Biochemist: The target is the antitoxin Xre/MbcA/ParS-like toxin-binding domain-containing protein from Hyphomicrobiales.

Target sequence: MSELLHQAAPDQTARLEARSVDQLEAFGFTRDEIYRLVAPRRTLARRAANNEPLTLTESDSLRRVIRICETANRIFGDWGRAEGWLRDACPALNGVVPIALLESETGARLVEDELLRIEHGIFL

Starting binder: SLREFLEDLNAAASELAGMPGNKRIARRLLRAFAKFFLAYLDQNDDDDDEIFELFEEIVRKLQRAAQ

Structural biologist: All structures and outcomes here are computed, not measured, and real binding may differ.

Biochemist: Would the binder mutations D42->Y and F52->Y likely compromise its hold on the target?

Structural biologist: Yes, the predicted hold suffers badly. Binder D42 originally forms a salt bridge with target R46, while F52, in helix 3, rests against target R41, R42 and A45. The mutant cannot be placed reliably. Losing the charge or adding a hydroxyl to the ring could be responsible.

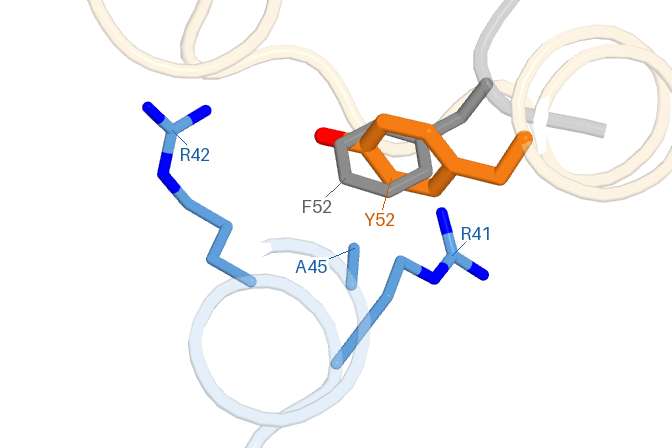
F52->Y, with the old side chain in gray, the new in orange, and target R41, R42 and A45 in blue. Only one of the repeated predictions is pictured each time, with dashes for its possible hydrogen bonds; some don't hold up in repeat predictions, and the text doesn't count them.

Biochemist: True or false: A12->Y, F52->E and E56->I together strengthen binding.

Structural biologist: False; predicted binding gets much weaker, with no dependable arrangement. Binder A12 has no lasting target contact, but the other mutations remove the F52 ring and the acid that pairs with target R31 and R41.

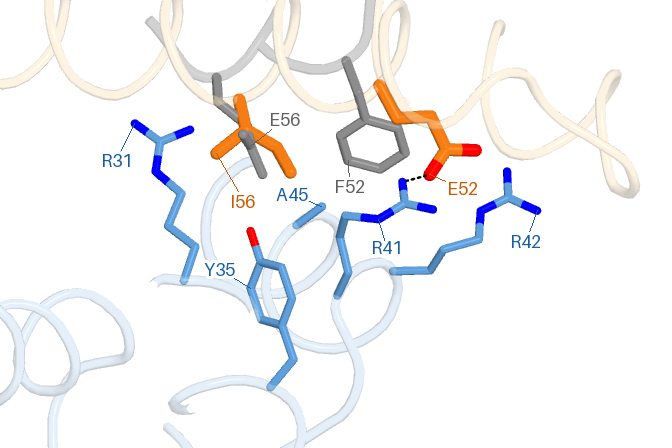
F52->E and E56->I beside target R31, Y35, R41, R42 and A45.

Biochemist: Say what L41->Y, D42->S and F52->Q do to the interaction.

Structural biologist: They loosen the modelled interaction greatly, leaving the binder's position uncertain. Binder L41, in helix 2, lies against target R46 and has a backbone hydrogen bond with target R42. Tyrosine may fit poorly there, while serine gives up a charge and glutamine an aromatic surface.

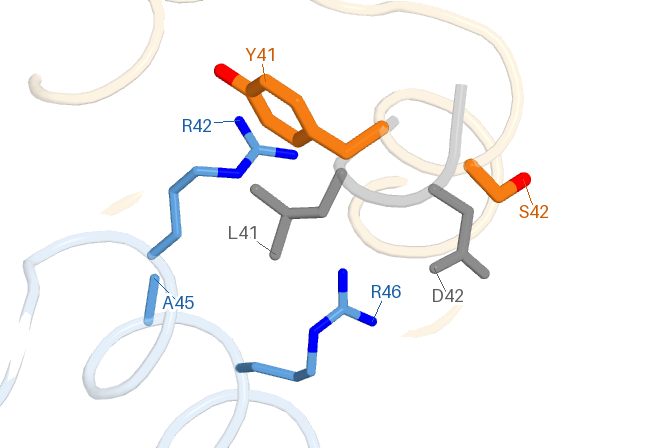
L41->Y and D42->S overlaid on the earlier pose, with target R42, A45 and R46.

Biochemist: Is the design with A32->T, F37->Y and N44->D an upgrade or a downgrade?

Structural biologist: A large predicted downgrade. In the template, F37 touches target A45, loop residue N44 has a backbone hydrogen bond with target R42, and A32 has no regular partner. No trustworthy complex emerges to show which mutation hurts.

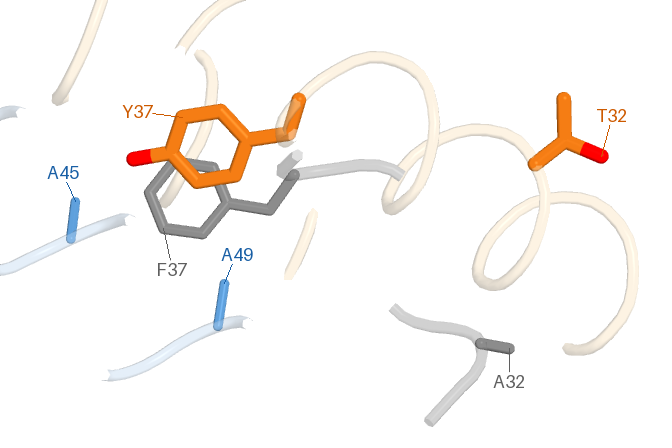
F37->Y and A32->T, shown with target A45 and A49.

Biochemist: Is binding preserved, improved, or reduced following L41->E and E53->D?

Structural biologist: Sharply reduced in the prediction, with no clear docking. Binder E53 only grazes target R41, so I suspect the loss of leucine's nonpolar contact with target R46. An acid near an arginine is not automatically helpful.

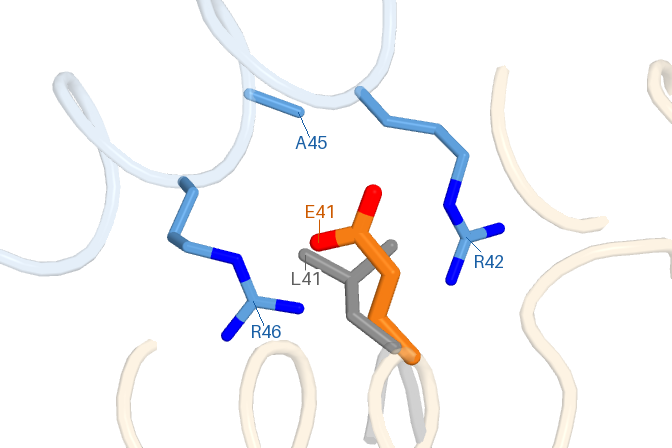
L41->E overlaid on the earlier pose, with target R42, A45 and R46.

Biochemist: Would M19->Y with F52->D likely compromise the hold?

Structural biologist: Yes, the expected hold weakens, and the placement is unreliable. Binder M19 sits in a loop without a stable target contact. A short, charged aspartate probably cannot replace the F52 ring against target R41, R42 and A45.

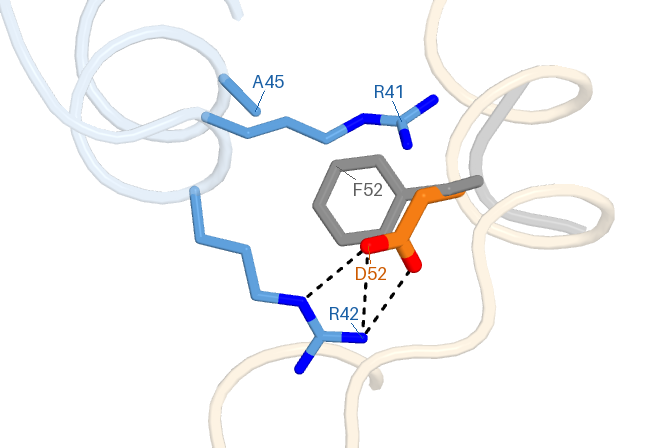
F52->D beside target R41, R42 and A45.

Biochemist: True or false: L38->F, L41->P and D45->G strengthen binding.

Structural biologist: False; computed binding falls steeply. Binder L38 nestles against target R46, A49 and N50, while binder D45 just brushes target R42. Proline may distort helix 2 and phenylalanine may crowd it, but the new complex is too uncertain to tell.

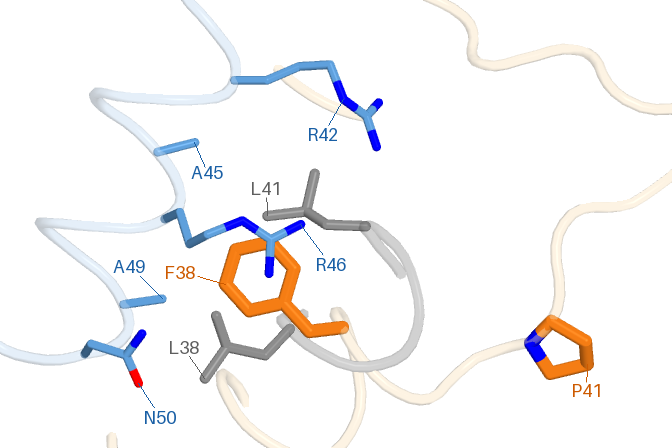
L38->F and L41->P overlaid on the earlier pose, with target R42, A45, R46, A49 and N50.

Biochemist: What do D46->S, F52->M and V59->H do to the interaction?

Structural biologist: They tighten the predicted interaction, and this design becomes the template. Binder H59 reaches target A48 and A49, where valine had no consistent contact. Binder M52 retains only the packing against target R41, and binder S46 skims target R42 as the aspartate did. The added contact along helix 3 may explain the gain, though no mutation is tested alone.

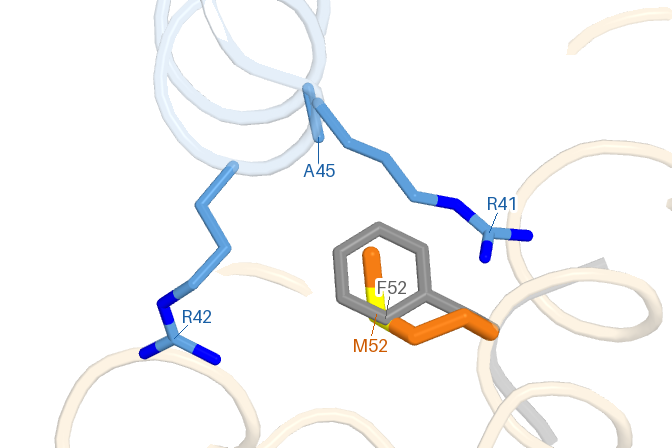
F52->M beside target R41, R42 and A45.

Biochemist: Is adding F37->Y and D47->E an upgrade or a downgrade?

Structural biologist: A predicted downgrade. Binder Y37 still meets target A45. The template's D47 forms a salt bridge with target R42, whereas E47 leans on target R41 and R42 without one. The extra methylene may put the charge out of position.

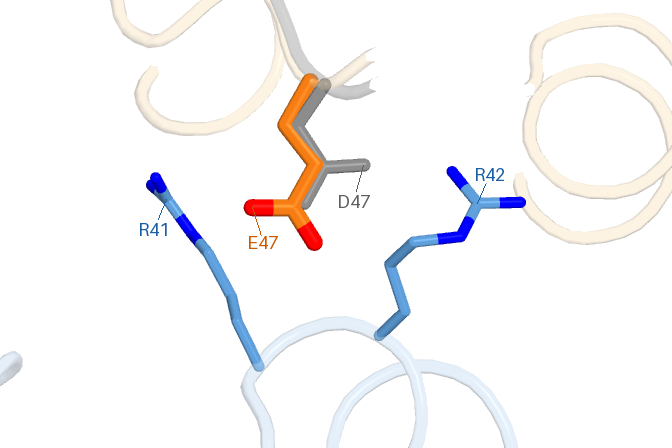
D47->E beside target R41 and R42.

Biochemist: Is binding preserved, improved, or reduced following L41->F and D42->E?

Structural biologist: Predicted binding is greatly reduced, without a settled orientation. The template's L41 fits against target R42, A45 and R46, and its D42 pairs with that same R46. Both mutations keep the general chemistry but add size, suggesting a tight fit.

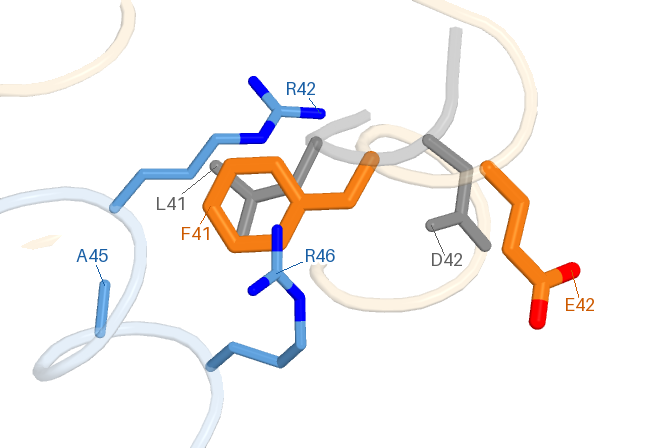
L41->F and D42->E beside target R42, A45 and R46.

Biochemist: Would A34->K, D42->E and R60->E likely compromise the hold?

Structural biologist: Yes, severely, and the prediction finds no convincing complex. Binder A34 sits against target A49, where lysine may be too large, and the acid paired with target R46 is lengthened again. Removing binder R60's positive charge near target R31 does not rescue the combination.

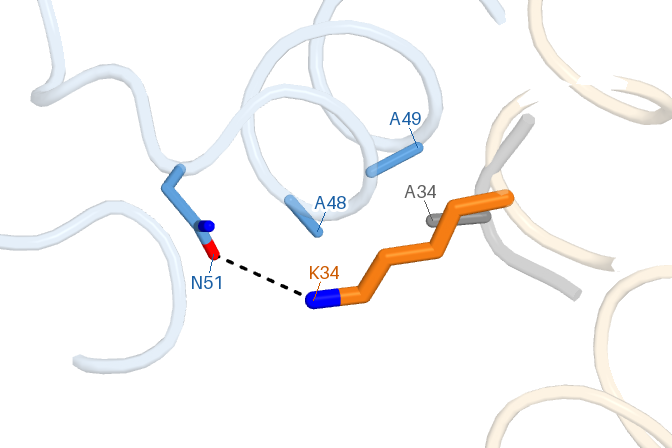
A34->K beside target A48, A49 and N51.

Biochemist: True or false: L41->F, M52->E and Q67->Y strengthen binding.

Structural biologist: False; modelled binding is much weaker and the geometry unresolved. The binder's terminal Q67 hardly reaches target R19. Likelier causes are a bulky ring replacing L41 against target R42, A45 and R46, or an acid replacing M52 against target R41.

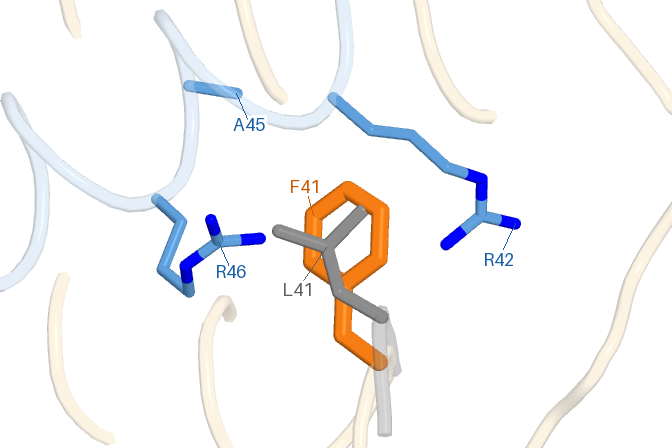
L41->F beside target R42, A45 and R46.

Biochemist: Say what A34->R, M52->I and H59->F do to the interaction.

Structural biologist: They loosen it drastically in the prediction. All alter packing sites: binder A34 against target A49, binder M52 against target R41, and binder H59 against target A48 and A49. Arginine adds bulk and charge near a positive surface, and branched isoleucine is less adaptable than methionine, but no reliable structure separates these effects.

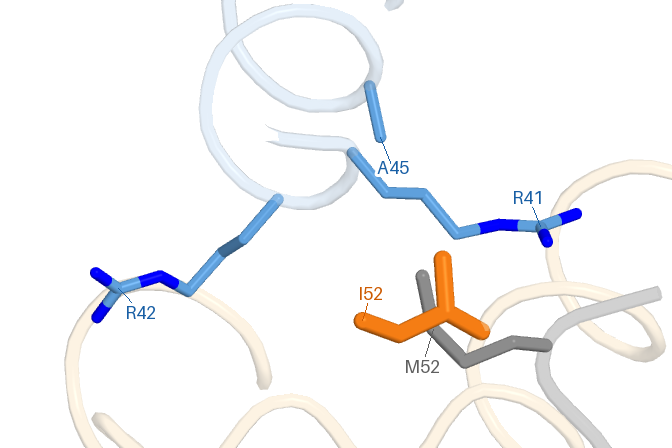
M52->I beside target R41, R42 and A45.

Biochemist: Is the design with L29->A and Q63->E an upgrade or a downgrade?

Structural biologist: A large predicted upgrade, and the new template. Binder Q63 scarcely contacts target R19, but E63 forms a salt bridge with it. That arginine also gains a hydrogen bond from binder H59 and packing from binder R60, despite the like charge. Neither leucine nor alanine at binder position 29 keeps a target contact, so E63 is the likelier cause, though A29 could help indirectly.

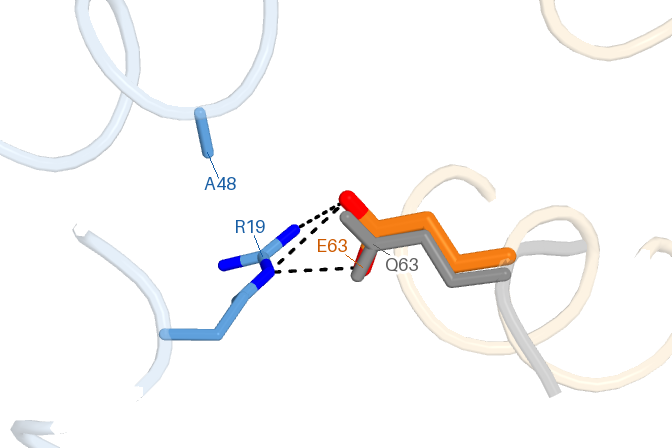
Q63->E beside target R19 and A48.

Biochemist: Is binding preserved, improved, or reduced following D45->Y and H59->Y?

Structural biologist: Heavily reduced, as modelled. Binder Y59 keeps target A48 but loses target A49 and the hydrogen bond to R19, while binder Y45 loses a faint contact with target R42. The binder shifts, perhaps to accommodate the larger ring at 59. Its own R31, A34 and K35 gain contacts at target A48 or A49, but its L38 leaves target A49 and N50, and its L41 loses the backbone hydrogen bond with target R42.

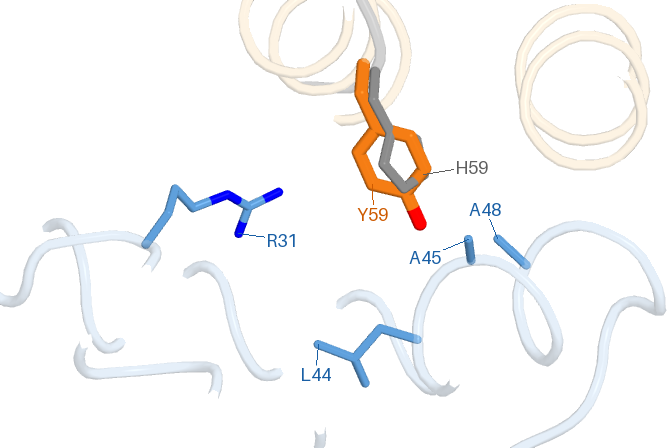
H59->Y, with the old binder overlaid on the new pose, beside target R31, L44, A45 and A48.

Biochemist: Would M52->Q with E53->Q likely compromise the hold?

Structural biologist: Yes, the computed hold is far weaker. Binder Q52 still lies against target R41. However, this template's E53 forms salt bridges with target R31 and R41, whereas Q53 only grazes the latter. Since the shape hardly changes, the missing charge probably matters.

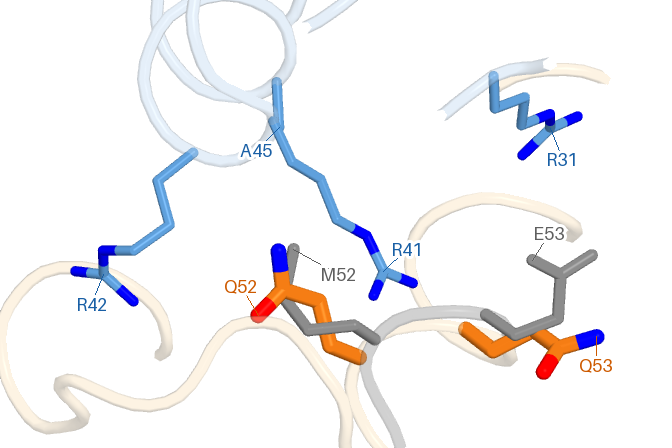
M52->Q and E53->Q beside target R31, R41, R42 and A45.

Biochemist: True or false: F37->N with E53->R strengthens binding.

Structural biologist: False; expected binding drops sharply. Binder N37 only skims target A45 and A49, losing the ring's packing, and binder R53 forfeits the bridges to target R31 and R41. Binder H59 also loses its bond to target R19 and its packing on A49. New links from binder E56 and R60 to target Y35 and E25, respectively, do not compensate.

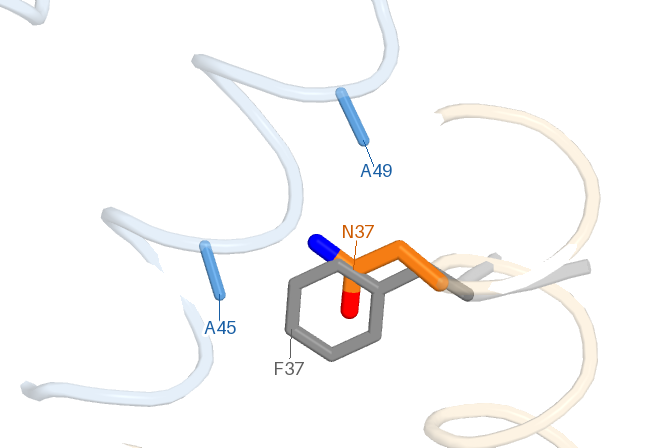
F37->N beside target A45 and A49.

Biochemist: What do D42->F, E53->S and E56->I do to the interaction?

Structural biologist: They loosen the predicted interaction. These positions lose their salt bridges to target R46, R31 and R41, and nearby packing thins. Binder I56 does rest on target R41 and A45, while binder D47 and R60 gain bridges to target R41 and E25, respectively, which may cushion the loss.

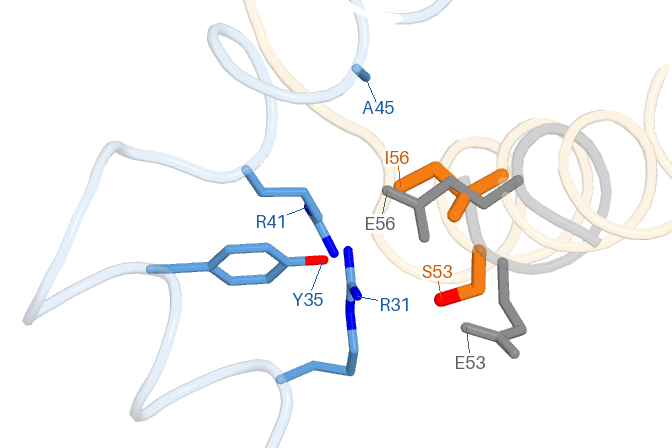
E56->I and E53->S beside target R31, Y35, R41 and A45.

Biochemist: Is H59->L with E63->Q an upgrade or a downgrade?

Structural biologist: A predicted downgrade. Binder L59 still covers target A48 and A49 but cannot hydrogen-bond to target R19. Binder Q63 trades the salt bridge with that arginine for a hydrogen bond to target A48's backbone, and binder R60 loses target R19 and D22. Packing alone seems a poor substitute for this polar network.

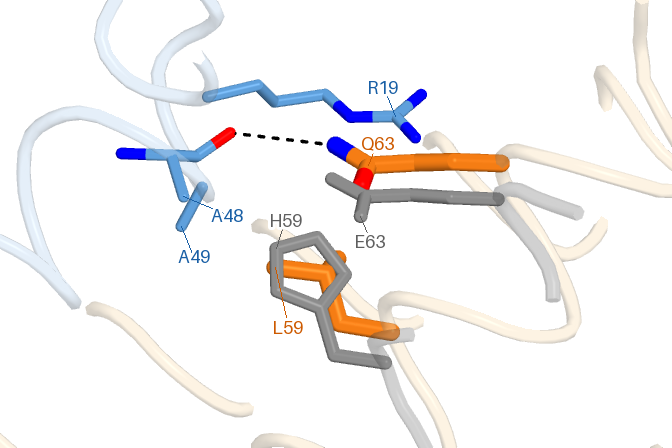
H59->L and E63->Q beside target R19, A48 and A49.

Biochemist: Which design is best overall?

Structural biologist: The one carrying L29->A, D46->S, F52->M, V59->H and Q63->E. It is predicted to bind far better than the start, with a confidently modelled interface.

Its sequence: SLREFLEDLNAAASELAGMPGNKRIARRALRAFAKFFLAYLDQNDSDDDEIMELFEEIHRKLERAAQ

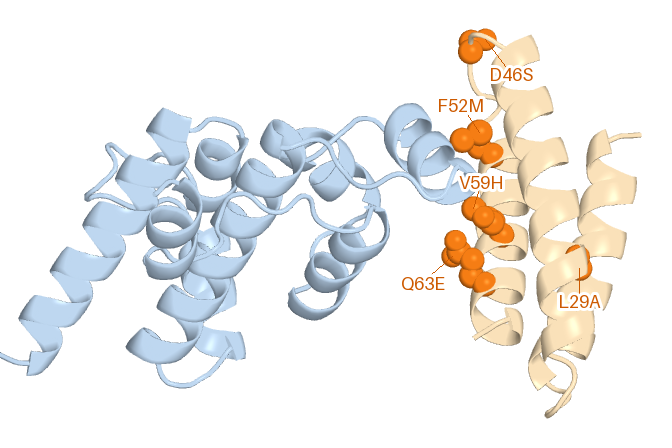
The final complex, with the target in pale blue, the binder in pale orange and the mutated side chains as orange spheres.

Biochemist: What does this target want from a binder?

Structural biologist: The predictions favor well-placed acids around snug nonpolar packing, which suits arginines with their charged tips and hydrocarbon stems. Binder D42 pairs with target R46, binder D47 with target R42, binder D49 with target R41, and binder E53 and E56 with target R31 and R41. Binder H59 and E63 together engage target R19.

For packing, they favor small A34, aromatic F37 and leucines at 38 and 41 on the binder's helix 2, plus flexible, nonpolar M52 on helix 3, with N44 keeping its backbone hydrogen bond in the loop between.

They disfavor designs with long positive side chains at binder position 34, rings or an acid at 41, polar residues at 52, longer acids at 42 or 47, or loss of the charge at 53 or the histidine at 59. Because the mutations come in combinations, each single-position preference remains an inference.